# Side-chain changes in a minibinder against a focal adhesion targeting domain

A single histidine, the only one in the target, sits amid a helical site rich in leucine, alanine and methionine. The target is the focal adhesion targeting (FAT) domain of a focal adhesion kinase protein from Euteleostomi, and the binder is a three-helix design of 69 residues. The structures and binding effects described here may be plausible, but all are computed rather than measured.

Target sequence: MLWDDIPEPEFPKKPQNPSQIEGTQKLLNKDLANLISKMRLAQQNSGTSLSSEFQRQMLTASHALAVDAKNLLDAVDQAKLQANLAKPCSE

Starting binder: SDLEEEARAAARKLERIIKQIDASSSSSSSSSRRRRLRRALERFLAVLRSGNPSMSEILSALIDIQNAA

This is the structural model for those sequences.
């Protein structure tokens, strides 16, 4: 199965979230595209020296992906907290 | 050798982020999503460290990360 079959990320039709969430989603999608690009290069280059460089490149790109994914989840949690503070309907 | 040290440093940074994902959870629904992301990232890291990961294993782990986030 070819990794070209990875489905495209879905964006909201219209951003209704804070710009921080939108910005973090864009970074996450960029990180994913970068990882896919590294995989394609590794697949084209089957030389033995590439295993160490491939591992380094994938781990480095994976760290950026993980940071951006965590920041997205943190931004969503912060937006929910702020929305609750802005709507004192209960209590 | 420098590449190997850089790879180890990147792996340590990734492990630190993975451990931090659950630590900041404040709700049960957020905790479930964070736990899925953590597990997907742990799996991806394990695949990358396996010495000779197959592209299908890497692709599967990437899809899990995309779905969790």

Each variant carries one binder mutation and is compared with the parent, the best design up to that point.

Variant 1. Glutamate 6 to isoleucine removes a helix 1 side chain that lies against target Arg56 and forms a salt bridge with it. Due to this mutation, the predicted interaction is severely undermined, and the parent stays. No reliable bound structure emerges. Isoleucine cannot pair with arginine's charge, which probably accounts for part of the loss.

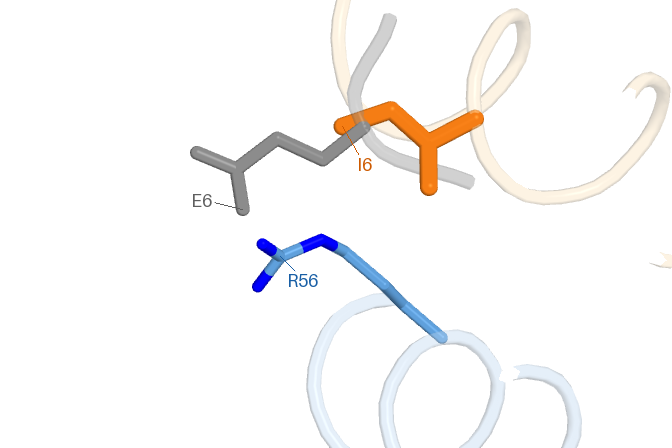
Glutamate 6 to isoleucine beside target Arg56, with the old side chain in gray, the new one in orange and target residues in blue. These views use one predicted model apiece and draw its polar contacts as dashes; the text goes by what most predictions agree on, which may be fewer bonds.

Variant 2. Alanine 7 to glutamate lengthens the next residue, which also touches target Arg56. Should the binder carry it, affinity is expected to hold steady, so it is not adopted. Glu7 hydrogen-bonds to target Ser52 and rests on Gln55, while binder Ala11 loses target Leu59. The gains and losses may cancel.

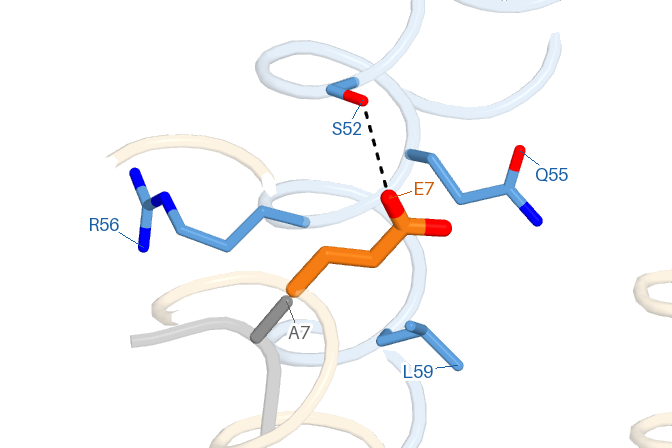
Alanine 7 to glutamate, with target Ser52, Gln55, Arg56 and Leu59.

Variant 3. Isoleucine 58 to tryptophan enlarges a helix 3 residue that contacts target Met39. The variant is predicted to bind far more tightly and becomes the parent. Trp58 keeps Met39 and adds target Leu35 and Met58, so the broad indole ring probably covers a hydrophobic patch that isoleucine only partly reaches. The binder also shifts, rearranging several helix 1 contacts and moving its Ala7 from target Arg56 to Leu59.

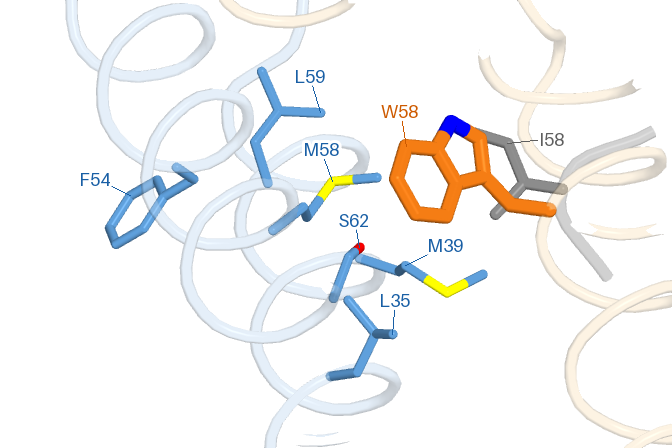
Isoleucine 58 to tryptophan, with target Leu35, Met39, Phe54, Met58, Leu59 and Ser62.

Variant 4. Isoleucine 65 to valine trims one carbon from a helix 3 residue that meets the target's Leu65. The mutation is likely detrimental to binding and is dropped. Valine retains that contact, but binder Trp58 loses target Leu35, while binder Leu62 gains target Met39. The shorter side chain may let the helix settle less favorably.

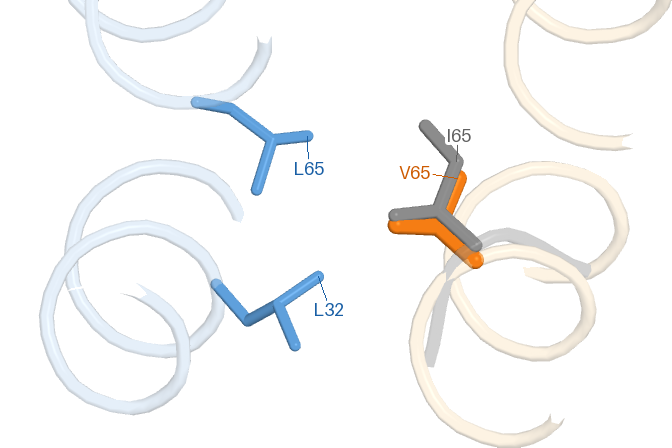
Isoleucine 65 to valine, with target Leu32 and Leu65.

Variant 5. Phenylalanine 44 to serine replaces a helix 2 ring that rests on target Ser62. The modelled interaction is greatly weakened by this mutation, and the parent stands. The variant has no dependable placement on the target. A small polar group probably leaves too little hydrophobic bulk here.

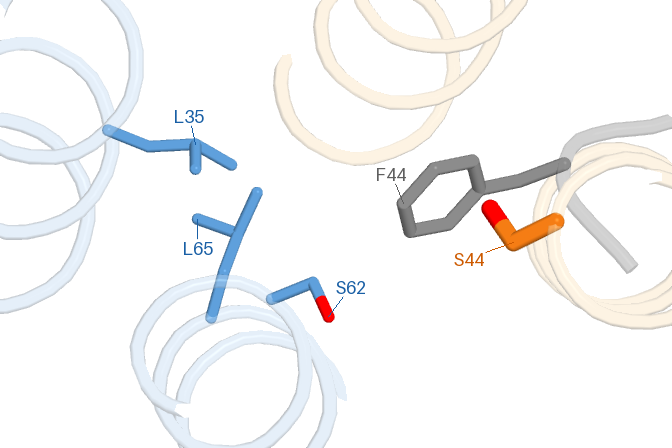
Phenylalanine 44 to serine, with target Leu35, Ser62 and Leu65.

Variant 6. Phenylalanine 44 to valine exchanges the same ring, next to target Ser62, for a compact nonpolar group. With this mutation, affinity is predicted to rise, and the variant becomes the parent. Val44 only grazes Ser62, but binder Trp58 now reaches it, and binder Leu41 and Ile65 gain target Ala66 and Leu32, respectively. Valine plausibly makes room for its neighbors while keeping the hydrophobic character that serine lacks.

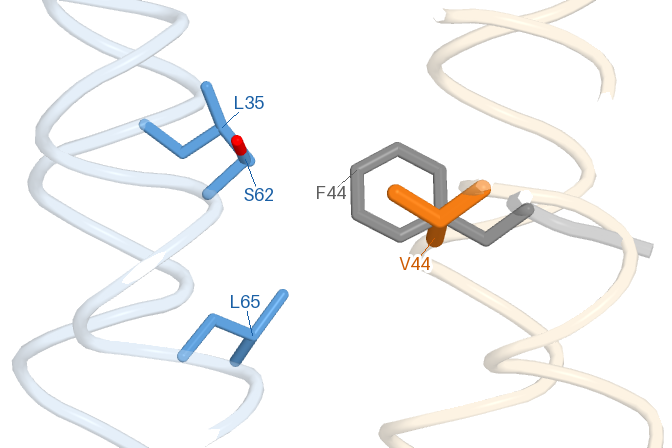
Phenylalanine 44 to valine, with target Leu35, Ser62 and Leu65.

Variant 7. Leucine 37 to methionine alters a helix 2 residue lying on target Ala69 and Leu73. The variant is computed to bind about as tightly as the parent, which is retained. Met37 keeps both contacts, suggesting that a flexible hydrophobic chain of similar size serves equally well. Elsewhere, binder Arg34 gains a salt bridge to target Asp74 and binder Leu62 reaches target Ile36, while binder Leu41 loses Ala69.

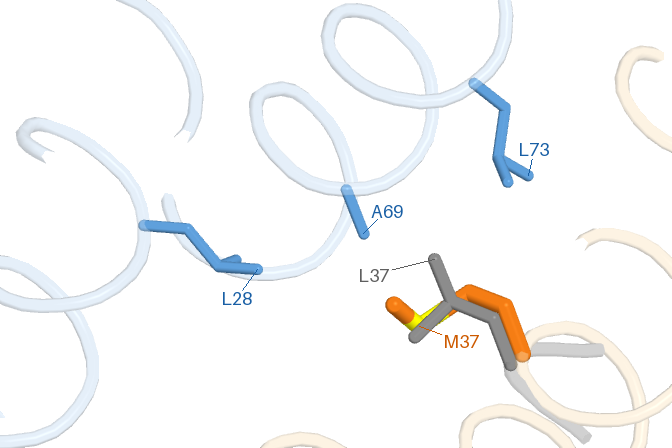
Leucine 37 to methionine, with the old binder laid onto the new pose and target Leu28, Ala69 and Leu73 drawn.

Variant 8. Serine 31 to alanine removes a hydroxyl from a loop residue that just brushes target Lys80. The mutation is expected to harm binding and is not kept. Ala31 has no persistent target contact, although binder Leu62 gains target Ile36. These small differences do not explain the decline.

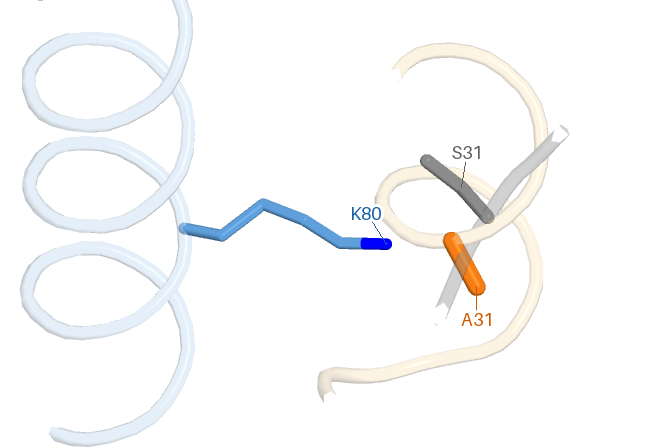
Serine 31 to alanine, with target Lys80.

Variant 9. Leucine 37 to lysine introduces a charge at the position facing target Ala69 and Leu73. Owing to this mutation, the predicted interaction suffers heavily, and leucine remains. No convincing complex is obtained. Since methionine is tolerated, the likely cause is a charged group forced against a nonpolar surface.

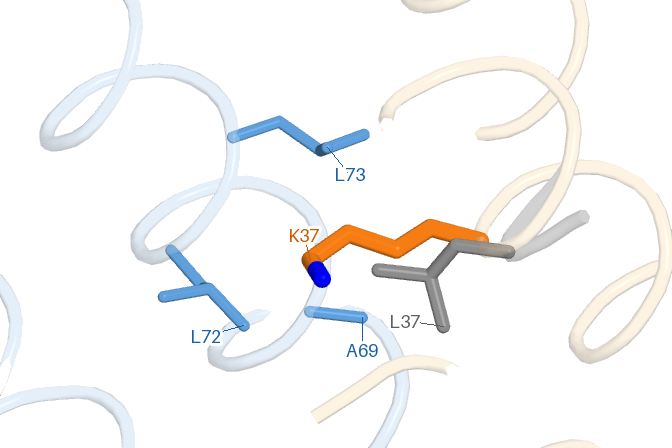
Leucine 37 to lysine, laid onto the earlier design's pose, with target Ala69, Leu72 and Leu73.

Variant 10. Glutamate 6 to lysine reverses the charge of the residue paired with target Arg56. Should the binder carry it, its computed affinity falls, so the parent is unchanged. Lys6 still lies along Arg56, but the salt bridge is gone. Both replacements at this position lack the negative charge, which points to its importance, though the contacts do not show why isoleucine fares worse.

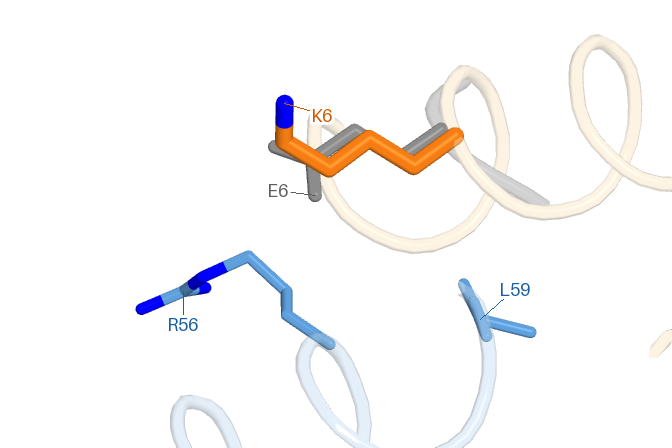
Glutamate 6 to lysine, with target Arg56 and Leu59.

Variant 11. Glutamine 66 to isoleucine changes a residue near the end of helix 3 that touches target Leu32. The variant is predicted to bind much less tightly and is set aside. Its position on the target cannot be assigned with confidence. Branching close to the backbone may fit poorly here even beside a leucine, but the contacts leave the cause open.

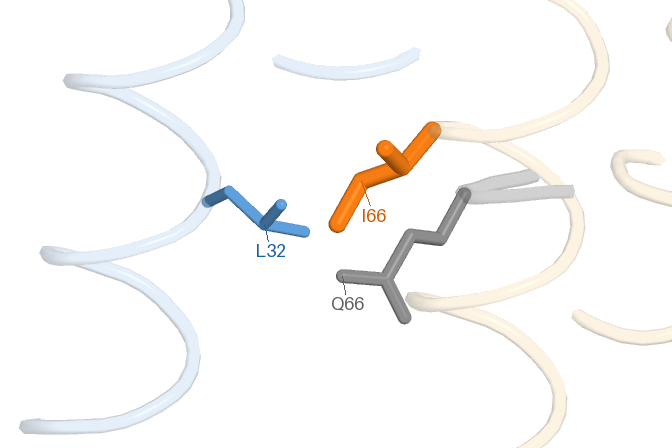
Glutamine 66 to isoleucine, with target Leu32.

Variant 12. Leucine 41 to valine shortens a helix 2 residue that covers target Ala66 and Ala69. The mutation is likely to be highly detrimental to binding, and the parent is kept. No trustworthy binding arrangement is found. Alanines project very little, so the binder may need leucine's length to close the gap.

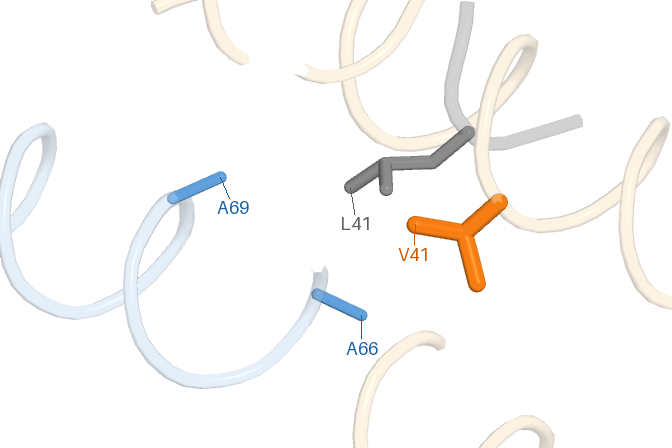
Leucine 41 to valine, with target Ala66 and Ala69.

Variant 13. Isoleucine 17 to leucine moves a branch in the helix 1 residue that contacts target Ala66, Val67 and Lys70. As a result, the modelled interaction is strongly impaired, and isoleucine stays. Leu17 keeps Ala66 and Lys70 but loses Val67, while binder Met55 gains target Met58. The two side chains are isomers, so shape probably matters here, although one lost contact seems little for so large an effect.

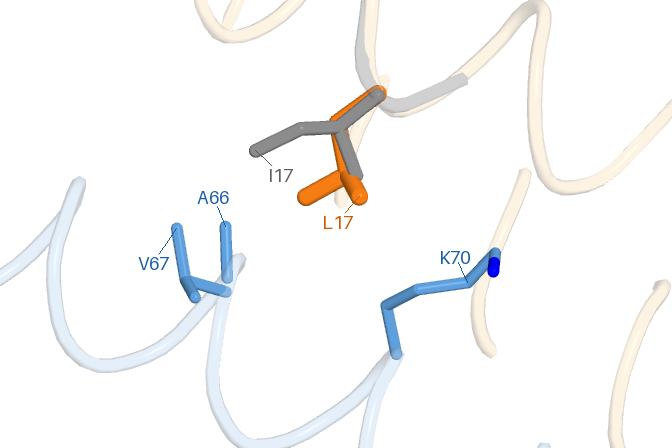
Isoleucine 17 to leucine, with the old binder laid onto the new pose and target Ala66, Val67 and Lys70 drawn.

Variant 14. Alanine 10 to threonine enlarges a helix 1 residue that sits on target Leu59. With threonine in place, affinity is expected to stay level, and the mutation is not carried forward. Thr10 keeps Leu59, binder Leu14 gains target His63 and Ala66, and binder Met55 gains target Met58. There appears to be room for threonine, but the added contacts bring no evident benefit.

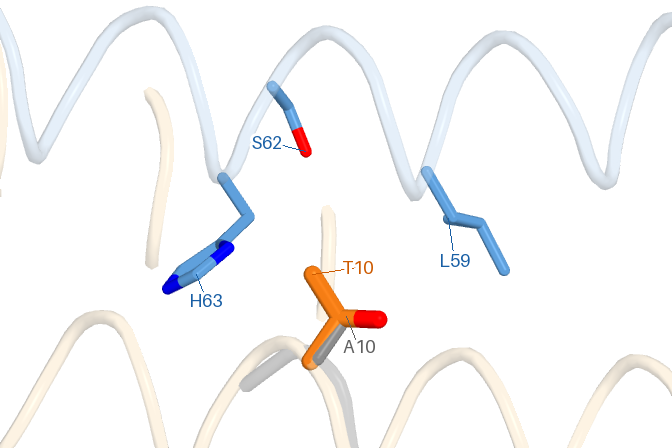
Alanine 10 to threonine, with target Leu59, Ser62 and His63.

Variant 15. Serine 29 to asparagine changes a loop residue in marginal contact with target Asp77. The variant is predicted to bind about as well as the parent and does not replace it. Asn29 makes no lasting target contact, consistent with a position that contributes little to the interface.

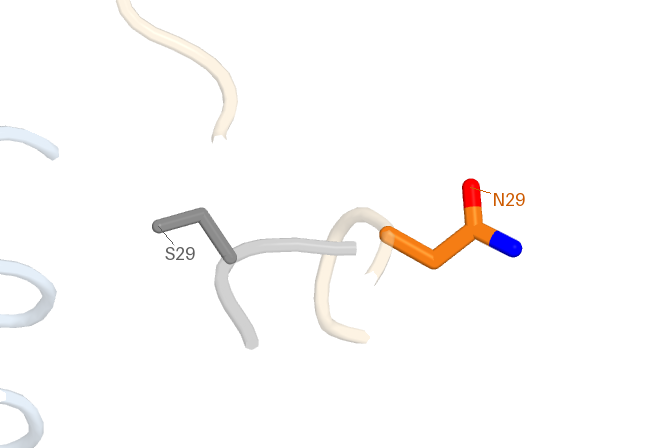
Serine 29 to asparagine, with the old binder laid onto the new pose and no target residue near enough to be drawn.

Variant 16. Alanine 7 to serine adds a hydroxyl to a residue that now touches target Leu59. The mutation is likely neutral for binding, and alanine is retained. Ser7 preserves the contact. Together with the glutamate variant, this suggests that the position accepts polar side chains.

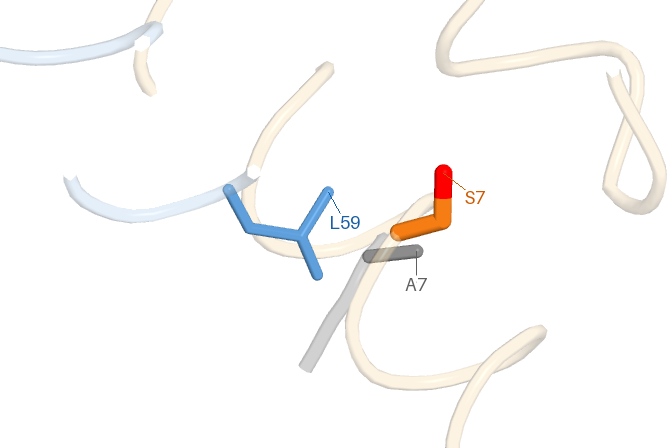
Alanine 7 to serine, with target Leu59.

The best design overall is variant 6, which combines isoleucine 58 to tryptophan with phenylalanine 44 to valine. It is predicted to bind far better than the starting design, and its interface is modelled with confidence.

Final binder: SDLEEEARAAARKLERIIKQIDASSSSSSSSSRRRRLRRALERVLAVLRSGNPSMSEWLSALIDIQNAA

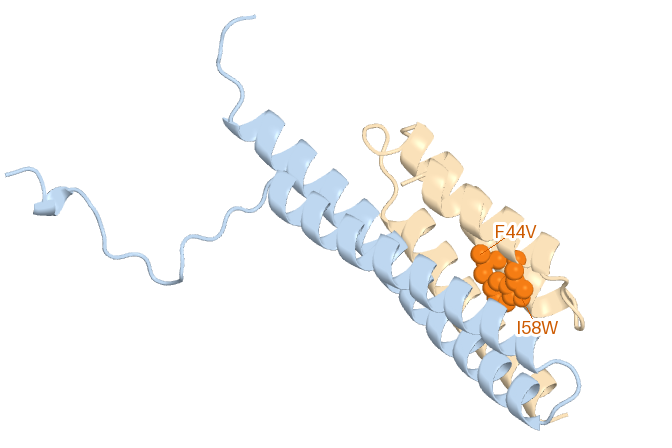
The whole final complex, with the target in pale blue, the binder in pale orange and the side chains that differ from the start as orange spheres.

Against this target, the predictions favor closely fitted hydrophobic side chains from all three binder helices. Position 58 benefits from a large aromatic ring spanning target Leu35, Met39, Met58 and Ser62. With that tryptophan present, position 44 does best with compact, nonpolar valine. Isoleucine is preferred at 17, against target Ala66, Val67 and Lys70, and at 65, against target Leu28, Leu32 and Leu65. Leucine at 41 and either leucine or methionine at 37 cover the surface from target Ala66 to Leu73.

Among polar residues, the predictions favor glutamate at binder position 6 opposite target Arg56, glutamine at 66 and serine at 31, while positions 7, 10 and 29 tolerate the changes tried. They disfavor removing the negative charge at 6, placing lysine at 37 or serine at 44, shortening 41 or 65, and substituting leucine at 17 or isoleucine at 66.